# Edits to a minibinder against a YlxR domain-containing protein

The target was a YlxR domain-containing protein from Propionibacteriales.

Target sequence: MDSLLGDTRHEDGPVRTCVGCRQRATKRELLRVVARSDSDDQDASWSVEPDPTGSAAGRGAHLHPTDTCLALAERSRAFARALRHDVRGRGVLRLDRLREHLAARTTTN

Starting binder sequence: PSPYEIERALDRLIDEVIRRNPRVLLMYLEFRRGRYYADLEVLDGGGRPRWYERPARTWSELEDAIAEILREAARAQ

This is the structural model for those sequences.
Amino acid sequence: MDSLLGDTRHEDGPVRTCVGCRQRATKRELLRVVARSDSDDQDASWSVEPDPTGSAAGRGAHLHPTDTCLALAERSRAFARALRHDVRGRGVLRLDRLREHLAARTTTN
Amino acid sequence: PSPYEIERALDRLIDEVIRRNPRVLLMYLEFRRGRYYADLEVLDGGGRPRWYERPARTWSELEDAIAEILREAARAQ
């Protein structure tokens, strides 16, 4: 387990603000989320989808992957504004998939 | 530039602005259909959060728009 690799790189990475607690953190500590339509219909609902790889196209928001920060974001309706979803549609952003993702993280530890 | 190069540049710009400006709460930059869009939530001089939105056609205009947002927020009461 011997390594001669020093910490010569600055590996903190970029910082963002959690939409829940409004604290700064590295992108590595935060979960990126995006808005996604459930179907192509005009009446389609929209969901906040976790993007753990950071590869999903479009506008993303960042959140500590904790129930506390999810609740804060939900209370302040932060996802709709951050993802620019409620400007025209007035639709509800469903959080089911994000909640399932966070629950899976805590139960598999 | 490729889509990946644009995204990396936007990420670097966001990181630079956030690190230098404690009053920036949320910041979103997009490039879509040949235009940049900046959306910032910034604490004003009175400590209240406000949203600022600016389009820009060039990278230089995007940087100018961000700077103008930060100056405008700092002067608001």
């Amino acid at each position: 387990m011997d390594s001669l690799l020093g910490d010569t790189r600055h590996e903190d990475g970029p910082v963002r603000t959690c939409v829940g607690c409004r604290q700064r953190a590295t992108k590595r500590e935060l979960l990126r989320v995006v808005a996604r339509s459930d179907s192509d219909d005009q009446d389609a609902s929209w969901s906040v989808e976790p993007d753990p790889t950071g590869s999903a196209a479009g506008r993303g928001a960042h959140l500590h992957p904790t129930d506390t920060c999810l609740a804060l974001a939900e209370r302040s309706r932060a996802f709709a504004r951050a993802l620019r979803h409620d400007v025209r549609g007035r639709g509800v952003l469903r959080l089911d998939r994000l909640r399932e993702h966070l629950a899976a993280r805590t139960t598999t530890n | 530039p490729s889509p990946y190069e644009i995204e990396r540049a936007l990420d670097r710009l966001i990181d630079e602005v956030i690190r230098r400006n404690p009053r920036v709460l949320l910041m979103y930059l997009e490039f879509r259909r040949g235009r940049y869009y900046a959306d910032l939530e910034v604490l004003d001089g009175g400590g209240r959060p406000r949203w600022y939105e600016r389009p820009a056609r060039t990278w230089s205009e995007l940087e100018d728009a961000i700077a103008e947002i930060l100056r405008e927020a700092a002067r608001a009461q």

Structures and binding outcomes alike were computed, and no statement about binding below rests on a laboratory measurement.

## Strands 1 and 2 of the binder

Trial 1 made two edits to the starting design, L26N and Y28F, both on the binder's strand 1. Relative to the parent, the predicted affinity for the target was raised, by a plain margin. In the parent, L26 packed against the target's V19, while the ring of Y28 lay against R59 and G60. After the edits, the N26 side chain hydrogen-bonded to the target backbone at G60 and A82, and F28 rested on G58 and R59. One likely reason is that a polar side chain at 26 could pair with exposed backbone where leucine could not. The edits came together, so neither can be credited alone. Elsewhere, the binder's E41 shifted its salt bridge from R22 to R81, and some backbone hydrogen bonds to R24 were lost. Both edits were carried forward.

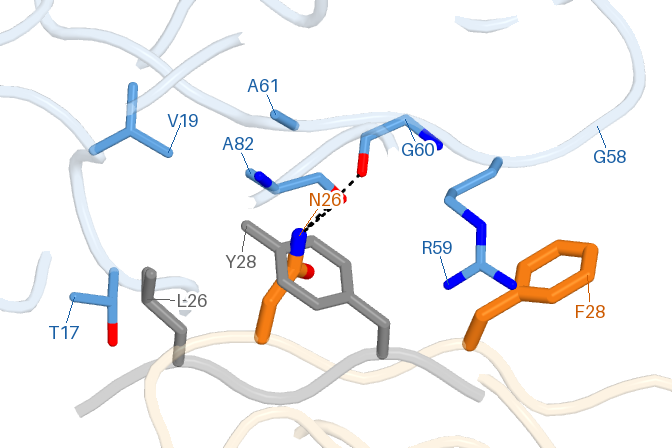
Close-up of L26N and Y28F, with the old side chains in gray, the new ones in orange and target residues including V19, G58, R59, G60 and A82 in blue. Throughout, dashed lines are the polar contacts of just the one model drawn; some don't hold up in repeat predictions, and the text doesn't count them.

Trial 2 tested E41A, on strand 2. Carrying this edit, the binder was predicted to attach to the target less firmly than the parent. E41 had formed a salt bridge with the target's R81 and packed along its side chain; A41 made no lasting contact with the target at all. The loss is what one would expect from removing a negative charge beside an arginine. New backbone hydrogen bonds from R19 to R24 and from G47 to R22 did not make up for it in the prediction. The parent kept its glutamate.

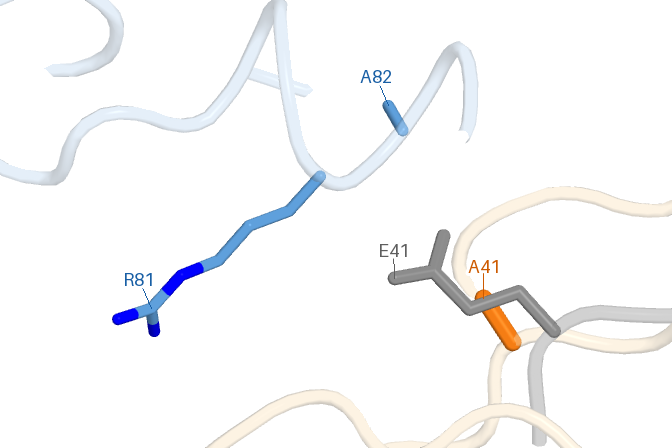
Close-up of E41A, with the target's R81 and A82.

## The loop after helix 1, and strands 2 and 3

Trial 3 replaced a proline in the loop that follows helix 1: P22Y. The takeaway was that predicted binding deteriorated, and by a large margin. Neither P22 nor Y22 had more than a glancing contact with the target's R24, so the explanation does not lie in direct contacts at this position. The changes appeared further away. N26 lost its hydrogen bonds to the backbone of G60 and A82, and F28 no longer touched G58, although I18, N21 and V24 gained backbone hydrogen bonds to R24. Losing the N26 bonds may have contributed, but the contacts do not fully account for so large a drop. The edit was dropped.

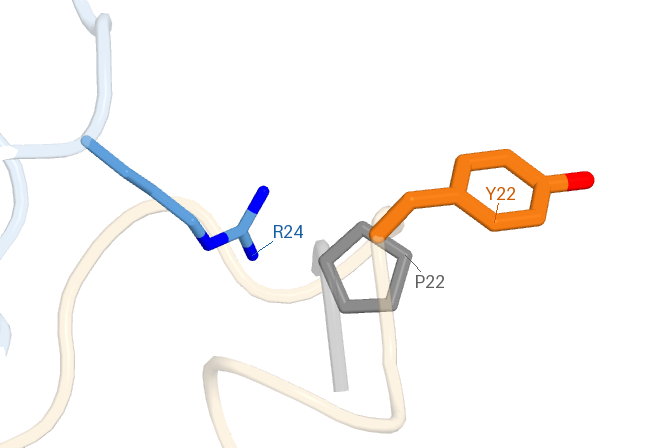
Close-up of P22Y, with the target's R24.

Trial 4 edited strand 3 with W51Q. The binder carrying it was predicted to outperform the parent plainly. W51 had hydrogen-bonded through its side chain to the backbone of the target's R81 and had packed on A82 and R84. Q51 gave up that packing but kept the hydrogen bond. N26 now packed on A82, and I18 and R19 gained backbone hydrogen bonds to R24. A plausible reading is that a smaller polar side chain suited this arginine-rich patch at least as well as a bulky ring, so long as the hydrogen bond survived. W51Q joined L26N and Y28F in the parent.

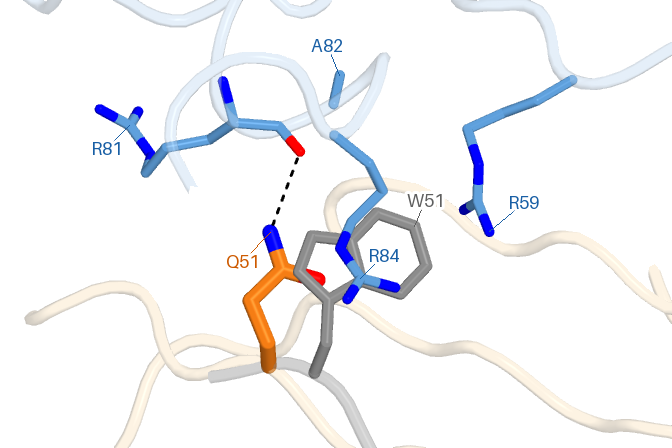
Close-up of W51Q, with the target's R59, R81, A82 and R84.

Trial 5 paired two strand 2 edits, D39E and L43F. Relative to the parent, the predicted affinity was neither clearly raised nor clearly lowered. D39 had formed salt bridges with the target's R59 and R84, and E39 kept them, though it no longer packed on R59. L43 had only grazed R22, whereas F43 packed against it. Against that gain, N26 lost its contacts with A82. Aspartate and glutamate carry the same charge, which probably explains why the salt bridges persisted, but the result belongs to the pair. Neither edit was adopted.

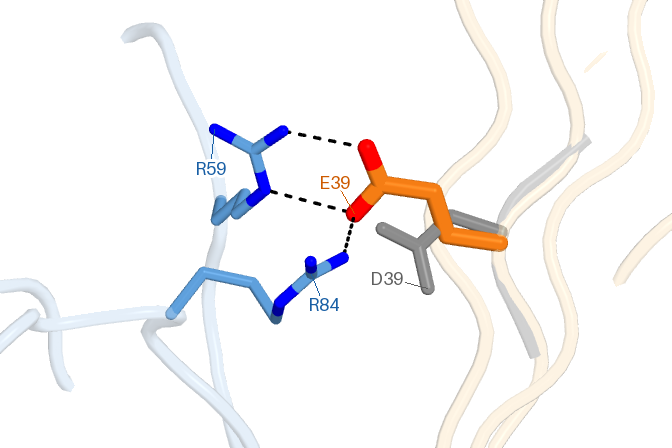
Close-up of D39E, with the target's R59 and R84.

## Helix 1 and strand 2, around R24 and R81

Trial 6 combined I18L, on helix 1, with N26G, on strand 1. Carrying these edits, the binder was predicted to attach far less firmly than the parent. I18 had packed on V15, R16 and R24 of the target, and N26 had held the backbone of G60 and A82 through its side chain. The model did not settle on a trustworthy bound arrangement for the variant, so its new contacts cannot be read. Glycine has no side chain with which to replace the asparagine's hydrogen bonds, which may have mattered, but the trial cannot separate the two edits. The parent was unchanged.

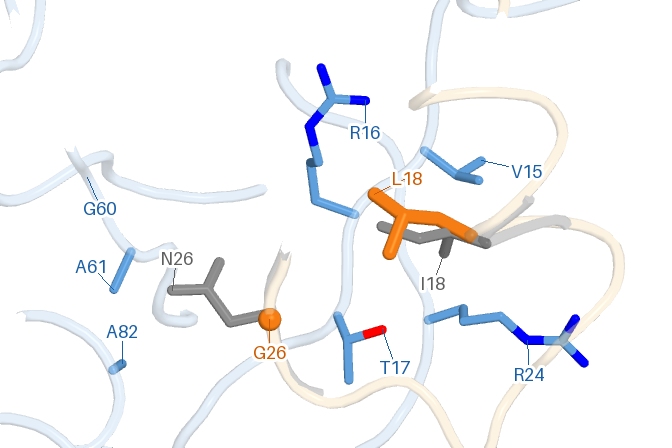
Close-up of I18L and N26G, the variant laid onto the earlier design's pose, with target residues including V15, R16, R24, G60 and A82.

Trial 7 joined I18D, on helix 1, with E53D, on strand 3. The takeaway was again a prediction of much weaker binding. D18 formed salt bridges with the target's R16 and R24 and kept the backbone hydrogen bond to R24, but the greasy packing against V15 was gone. Around it, D11 lost its salt bridge with R16, I14 lost its packing there, and D15 switched from the backbone of V15 to a salt bridge with R16. D53 still paired with R84, as E53 had. It seems likely that a charged group was a poor exchange for a hydrophobic one beside V15, though E53D was never tested alone. Both edits were set aside.

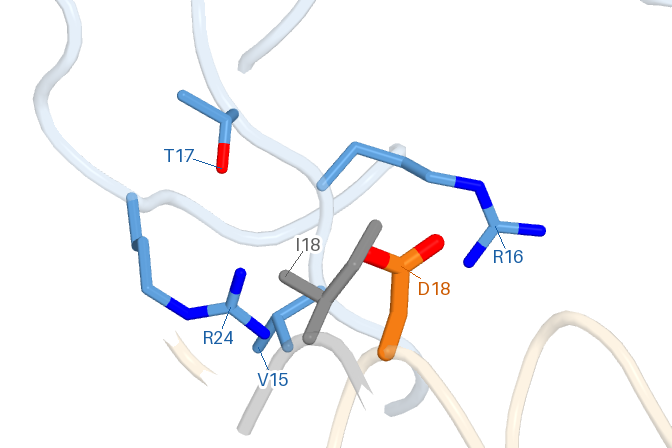
Close-up of I18D, with the target's V15, R16, T17 and R24.

Trial 8 returned to strand 2 with E41W. This binder was predicted to underperform the parent by a wide margin. The parent's E41 formed a salt bridge with the target's R81. With tryptophan there, the model placed the binder differently on the target, and W41 packed on G54 and S55 and hydrogen-bonded to the backbone of G54. Tryptophan cannot supply the negative charge that R81 had been paired with, which may be why the original placement was not kept. Glutamate stayed at 41.

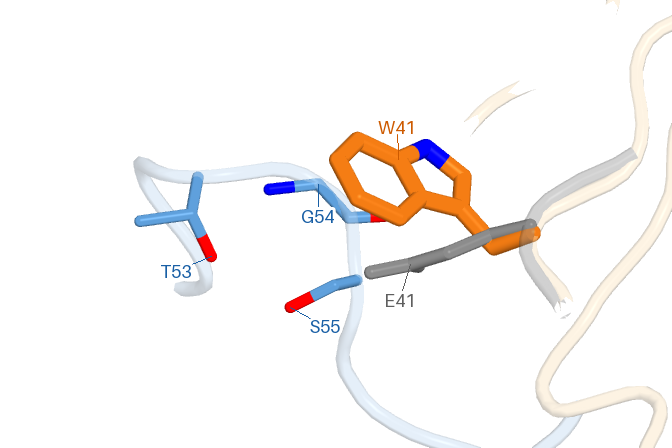
Close-up of E41W, the old binder laid onto the new pose, with the target's T53, G54 and S55.

Trial 9 made a small change on helix 1, I18V. Relative to the parent, the predicted affinity was essentially unmoved. V18 packed on the same target residues as I18 had, V15, R16 and R24, but the backbone hydrogen bond to R24 was absent. Valine is slightly smaller and equally hydrophobic, so the preserved packing probably explains the result. It also suggests that this backbone hydrogen bond was not essential. With no clear gain, isoleucine was retained.

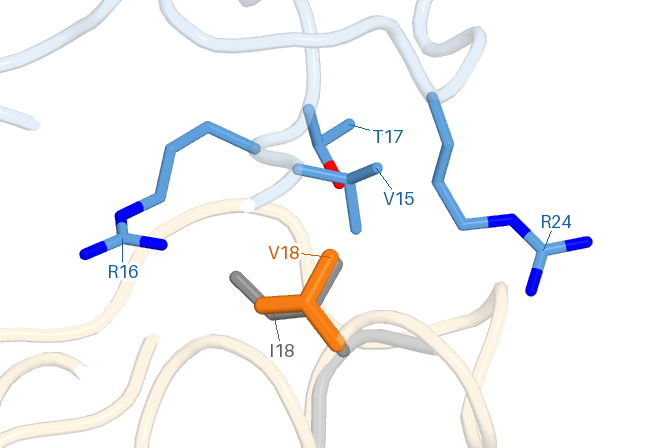
Close-up of I18V, with the target's V15, R16, T17 and R24.

Trial 10 paired I18L with a strand 2 edit, L43Y. Carrying them, the binder was predicted to attach far less firmly. Yet L18 reproduced every contact of I18, and Y43 gained packing and a hydrogen bond with the target's R22, which L43 had only brushed. The recorded losses lay elsewhere: N26 gave up its hydrogen bond to the backbone of G60, V24 its backbone hydrogen bond to T17, and R19 its backbone hydrogen bond to R24. These contacts do not readily explain a drop of this size, and the edits cannot be told apart. The parent stood.

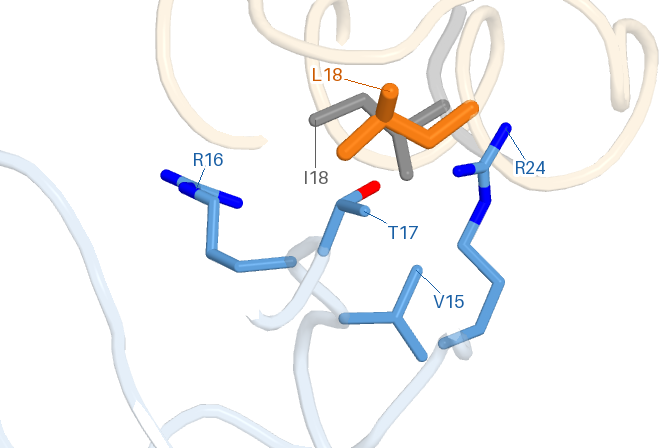
Close-up of I18L, with the target's V15, R16, T17 and R24.

## Strand 1, beside G58 and R59

Trial 11 tested F28H. The takeaway was that predicted binding held steady. F28 had packed on the target's G58 and R59; H28 kept R59 and lost G58. Histidine is smaller and more polar than phenylalanine but still offers a flat aromatic ring, which may be enough for the arginine. The parent kept phenylalanine.

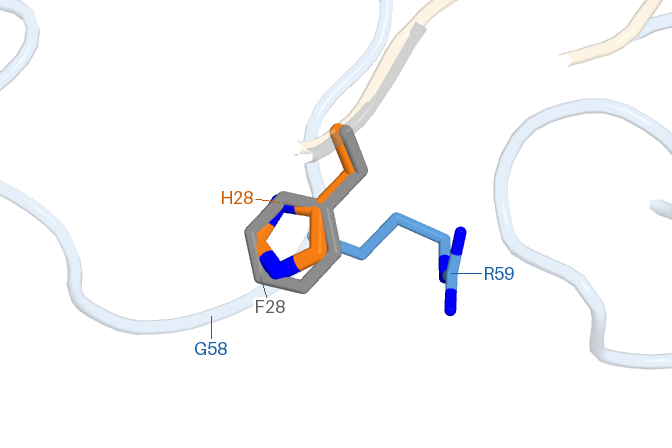
Close-up of F28H, with the target's G58 and R59.

Trial 12 tested F28Y, restoring the residue of the starting design at this one position. The binder was predicted to match the parent. Y28 packed on G58 and R59 just as F28 did, so the added hydroxyl seemed to bring neither benefit nor cost. This hints that Y28F contributed little to the gain in trial 1, although W51Q had since changed the surroundings. Phenylalanine remained.

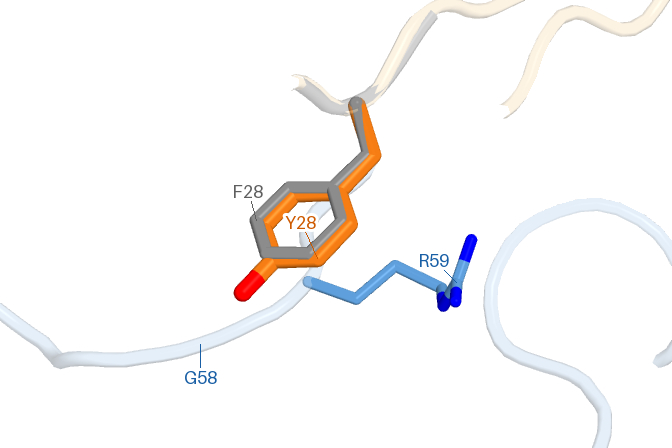
Close-up of F28Y, with the target's G58 and R59.

## Helix 1, beside P14, R16 and R24

Trial 13 combined D15E, on helix 1, with E41K, on strand 2. Relative to the parent, the predicted affinity was lowered by a large margin. D15 had packed on the target's P14 and hydrogen-bonded through its side chain to the backbone of V15, while E41 had paired with R81. The variant gave no bound model reliable enough to read contacts from. Lysine at 41 would place a positive charge near a positively charged arginine, a likely source of repulsion, but D15E may have contributed too. Neither edit was kept.

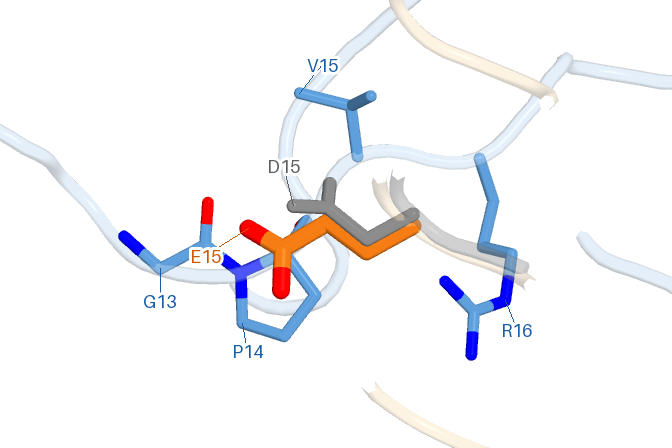
Close-up of D15E, the variant laid onto the earlier design's pose, with the target's G13, P14, V15 and R16.

Trial 14 trimmed a helix 1 side chain with I14A. Carrying it, the binder was predicted to attach less firmly, a plain loss. I14 had packed on the target's R16, and the much shorter A14 scarcely reached it. Lost hydrophobic contact is the simplest explanation. Isoleucine stayed.

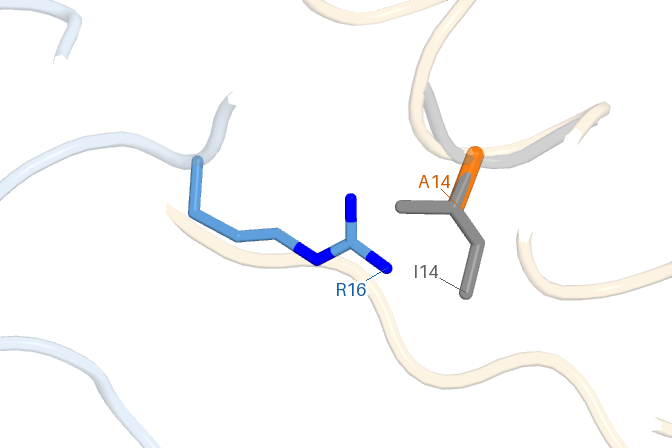
Close-up of I14A, with the target's R16.

Trial 15 placed a proline near the end of helix 1: R20P. The takeaway was a steep deterioration in predicted binding. R20 itself made only slight contact with the target's R24, so little was at stake in that contact, and no dependable bound model emerged for the variant. Proline fits poorly within a helix, so damage to the binder's own fold is a more probable cause than a lost contact. The arginine was retained.

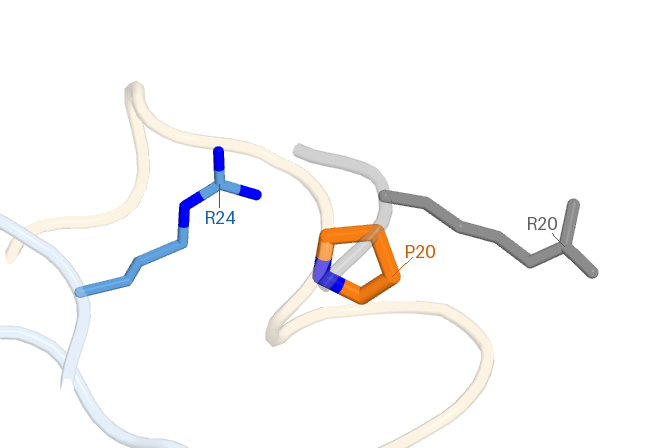
Close-up of R20P, the variant laid onto the earlier design's pose, with the target's R24.

Trial 16 lengthened an acid on helix 1 with D11E. This binder was predicted to match the parent. E11 kept the salt bridges that D11 had formed with the target's R16 and K27. Nearby, D15 exchanged its hydrogen bond to the backbone of V15 for a salt bridge with R16, I14 lost its packing on R16, and I18 its packing on R24. The unchanged charge at 11 probably accounts for the steady result. Aspartate was kept.

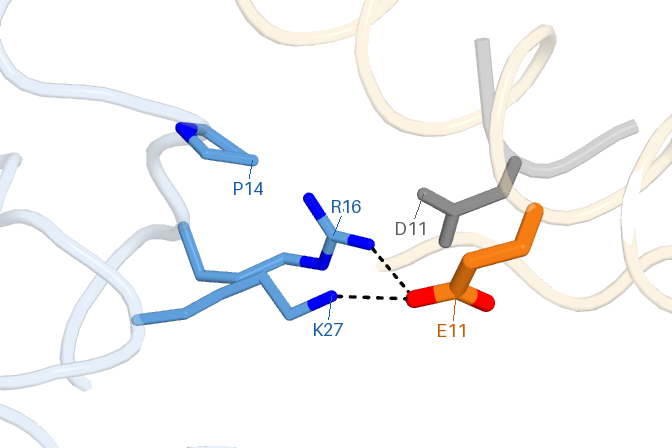
Close-up of D11E, with the target's P14, R16 and K27.

Trial 17 tested a large aromatic at position 18, I18W. Relative to the parent, the predicted affinity was neither raised nor lowered to any clear degree. W18 still packed on V15 and R16 and kept the backbone hydrogen bond to R24; it lost its packing on R24 but gained a hydrogen bond to T17. D11 lost its salt bridge with R16 while D15 gained one. Tryptophan is bulky but largely hydrophobic, so it could plausibly fill isoleucine's role against V15. The parent was not changed.

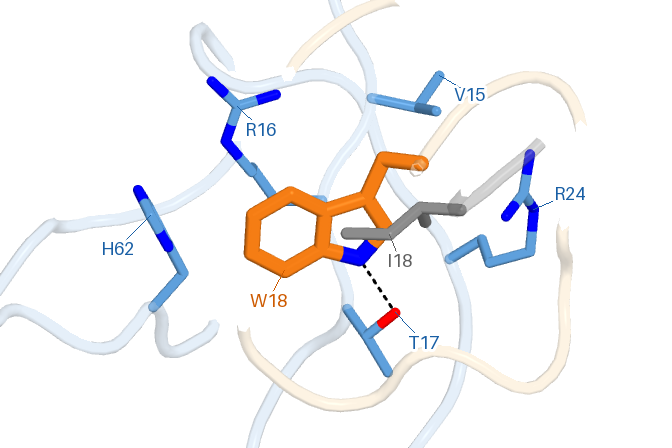
Close-up of I18W, with the target's V15, R16, T17, R24 and H62.

## Strand 1 again, at position 28

Trial 18 tested F28I. Carrying this edit, the binder was predicted to attach less firmly than the parent. I28 still packed on the target's R59 but lost G58. Histidine had lost G58 as well without a clear penalty, so that contact alone does not explain the result. The missing aromatic ring is the likelier reason, since phenylalanine, tyrosine and histidine all held their ground. F28 stayed in place.

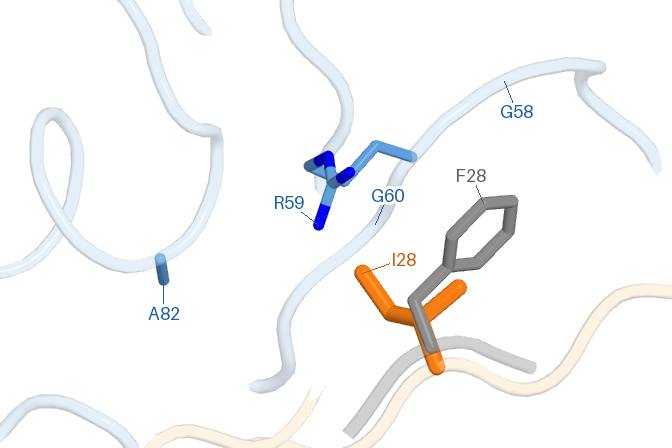
Close-up of F28I, with the target's G58, R59, G60 and A82.

The overall best was therefore the parent established in trial 4, carrying L26N, Y28F and W51Q. It was predicted to bind far better than the starting design.

Final binder sequence: PSPYEIERALDRLIDEVIRRNPRVLNMFLEFRRGRYYADLEVLDGGGRPRQYERPARTWSELEDAIAEILREAARAQ

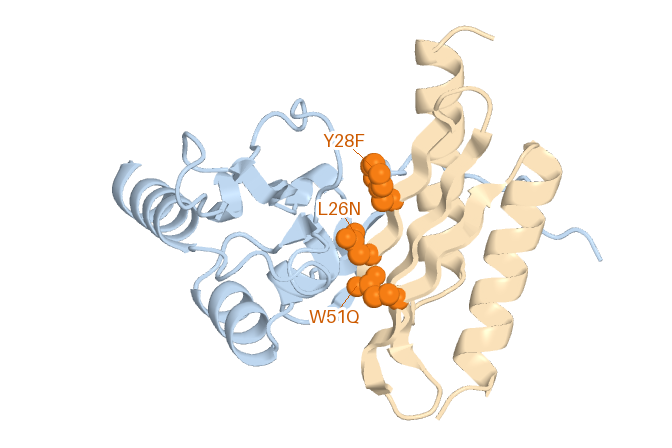
The whole final complex, with the target in pale blue, the binder in pale orange and the side chains that differ from the start shown as orange spheres.

## What this target wants from a binder

The target presented a strongly basic face, and the predictions favored acids opposite it. On the binder, D11 faced R16 and K27, D39 faced R59 and R84, E41 faced R81, and E53 faced R84. Position 41 had the clearest support: alanine and tryptophan each lowered predicted binding, and lysine did badly alongside D15E. At 11, glutamate served as well as aspartate. At 39 it kept the salt bridges, though it was tested only with L43F. Removing the charge at 11, 39 or 53 was never tried.

Charge was not the answer everywhere. Position 18, beside V15, favored a hydrophobic side chain: valine and tryptophan held steady, aspartate fared badly in company with E53D, and leucine remained unresolved because it appeared only in failing pairs. Position 14 favored isoleucine over alanine. Position 28 favored an aromatic ring against R59.

Positions 26 and 51 appeared to suit polar side chains able to hydrogen-bond to the target's backbone, at G60 and A82 for N26 and at R81 for Q51. The evidence was direct for W51Q, but L26N was tested only with Y28F. Finally, the predictions advised against proline at 20 and tyrosine at 22, where direct contact was slight and the cost was nevertheless large.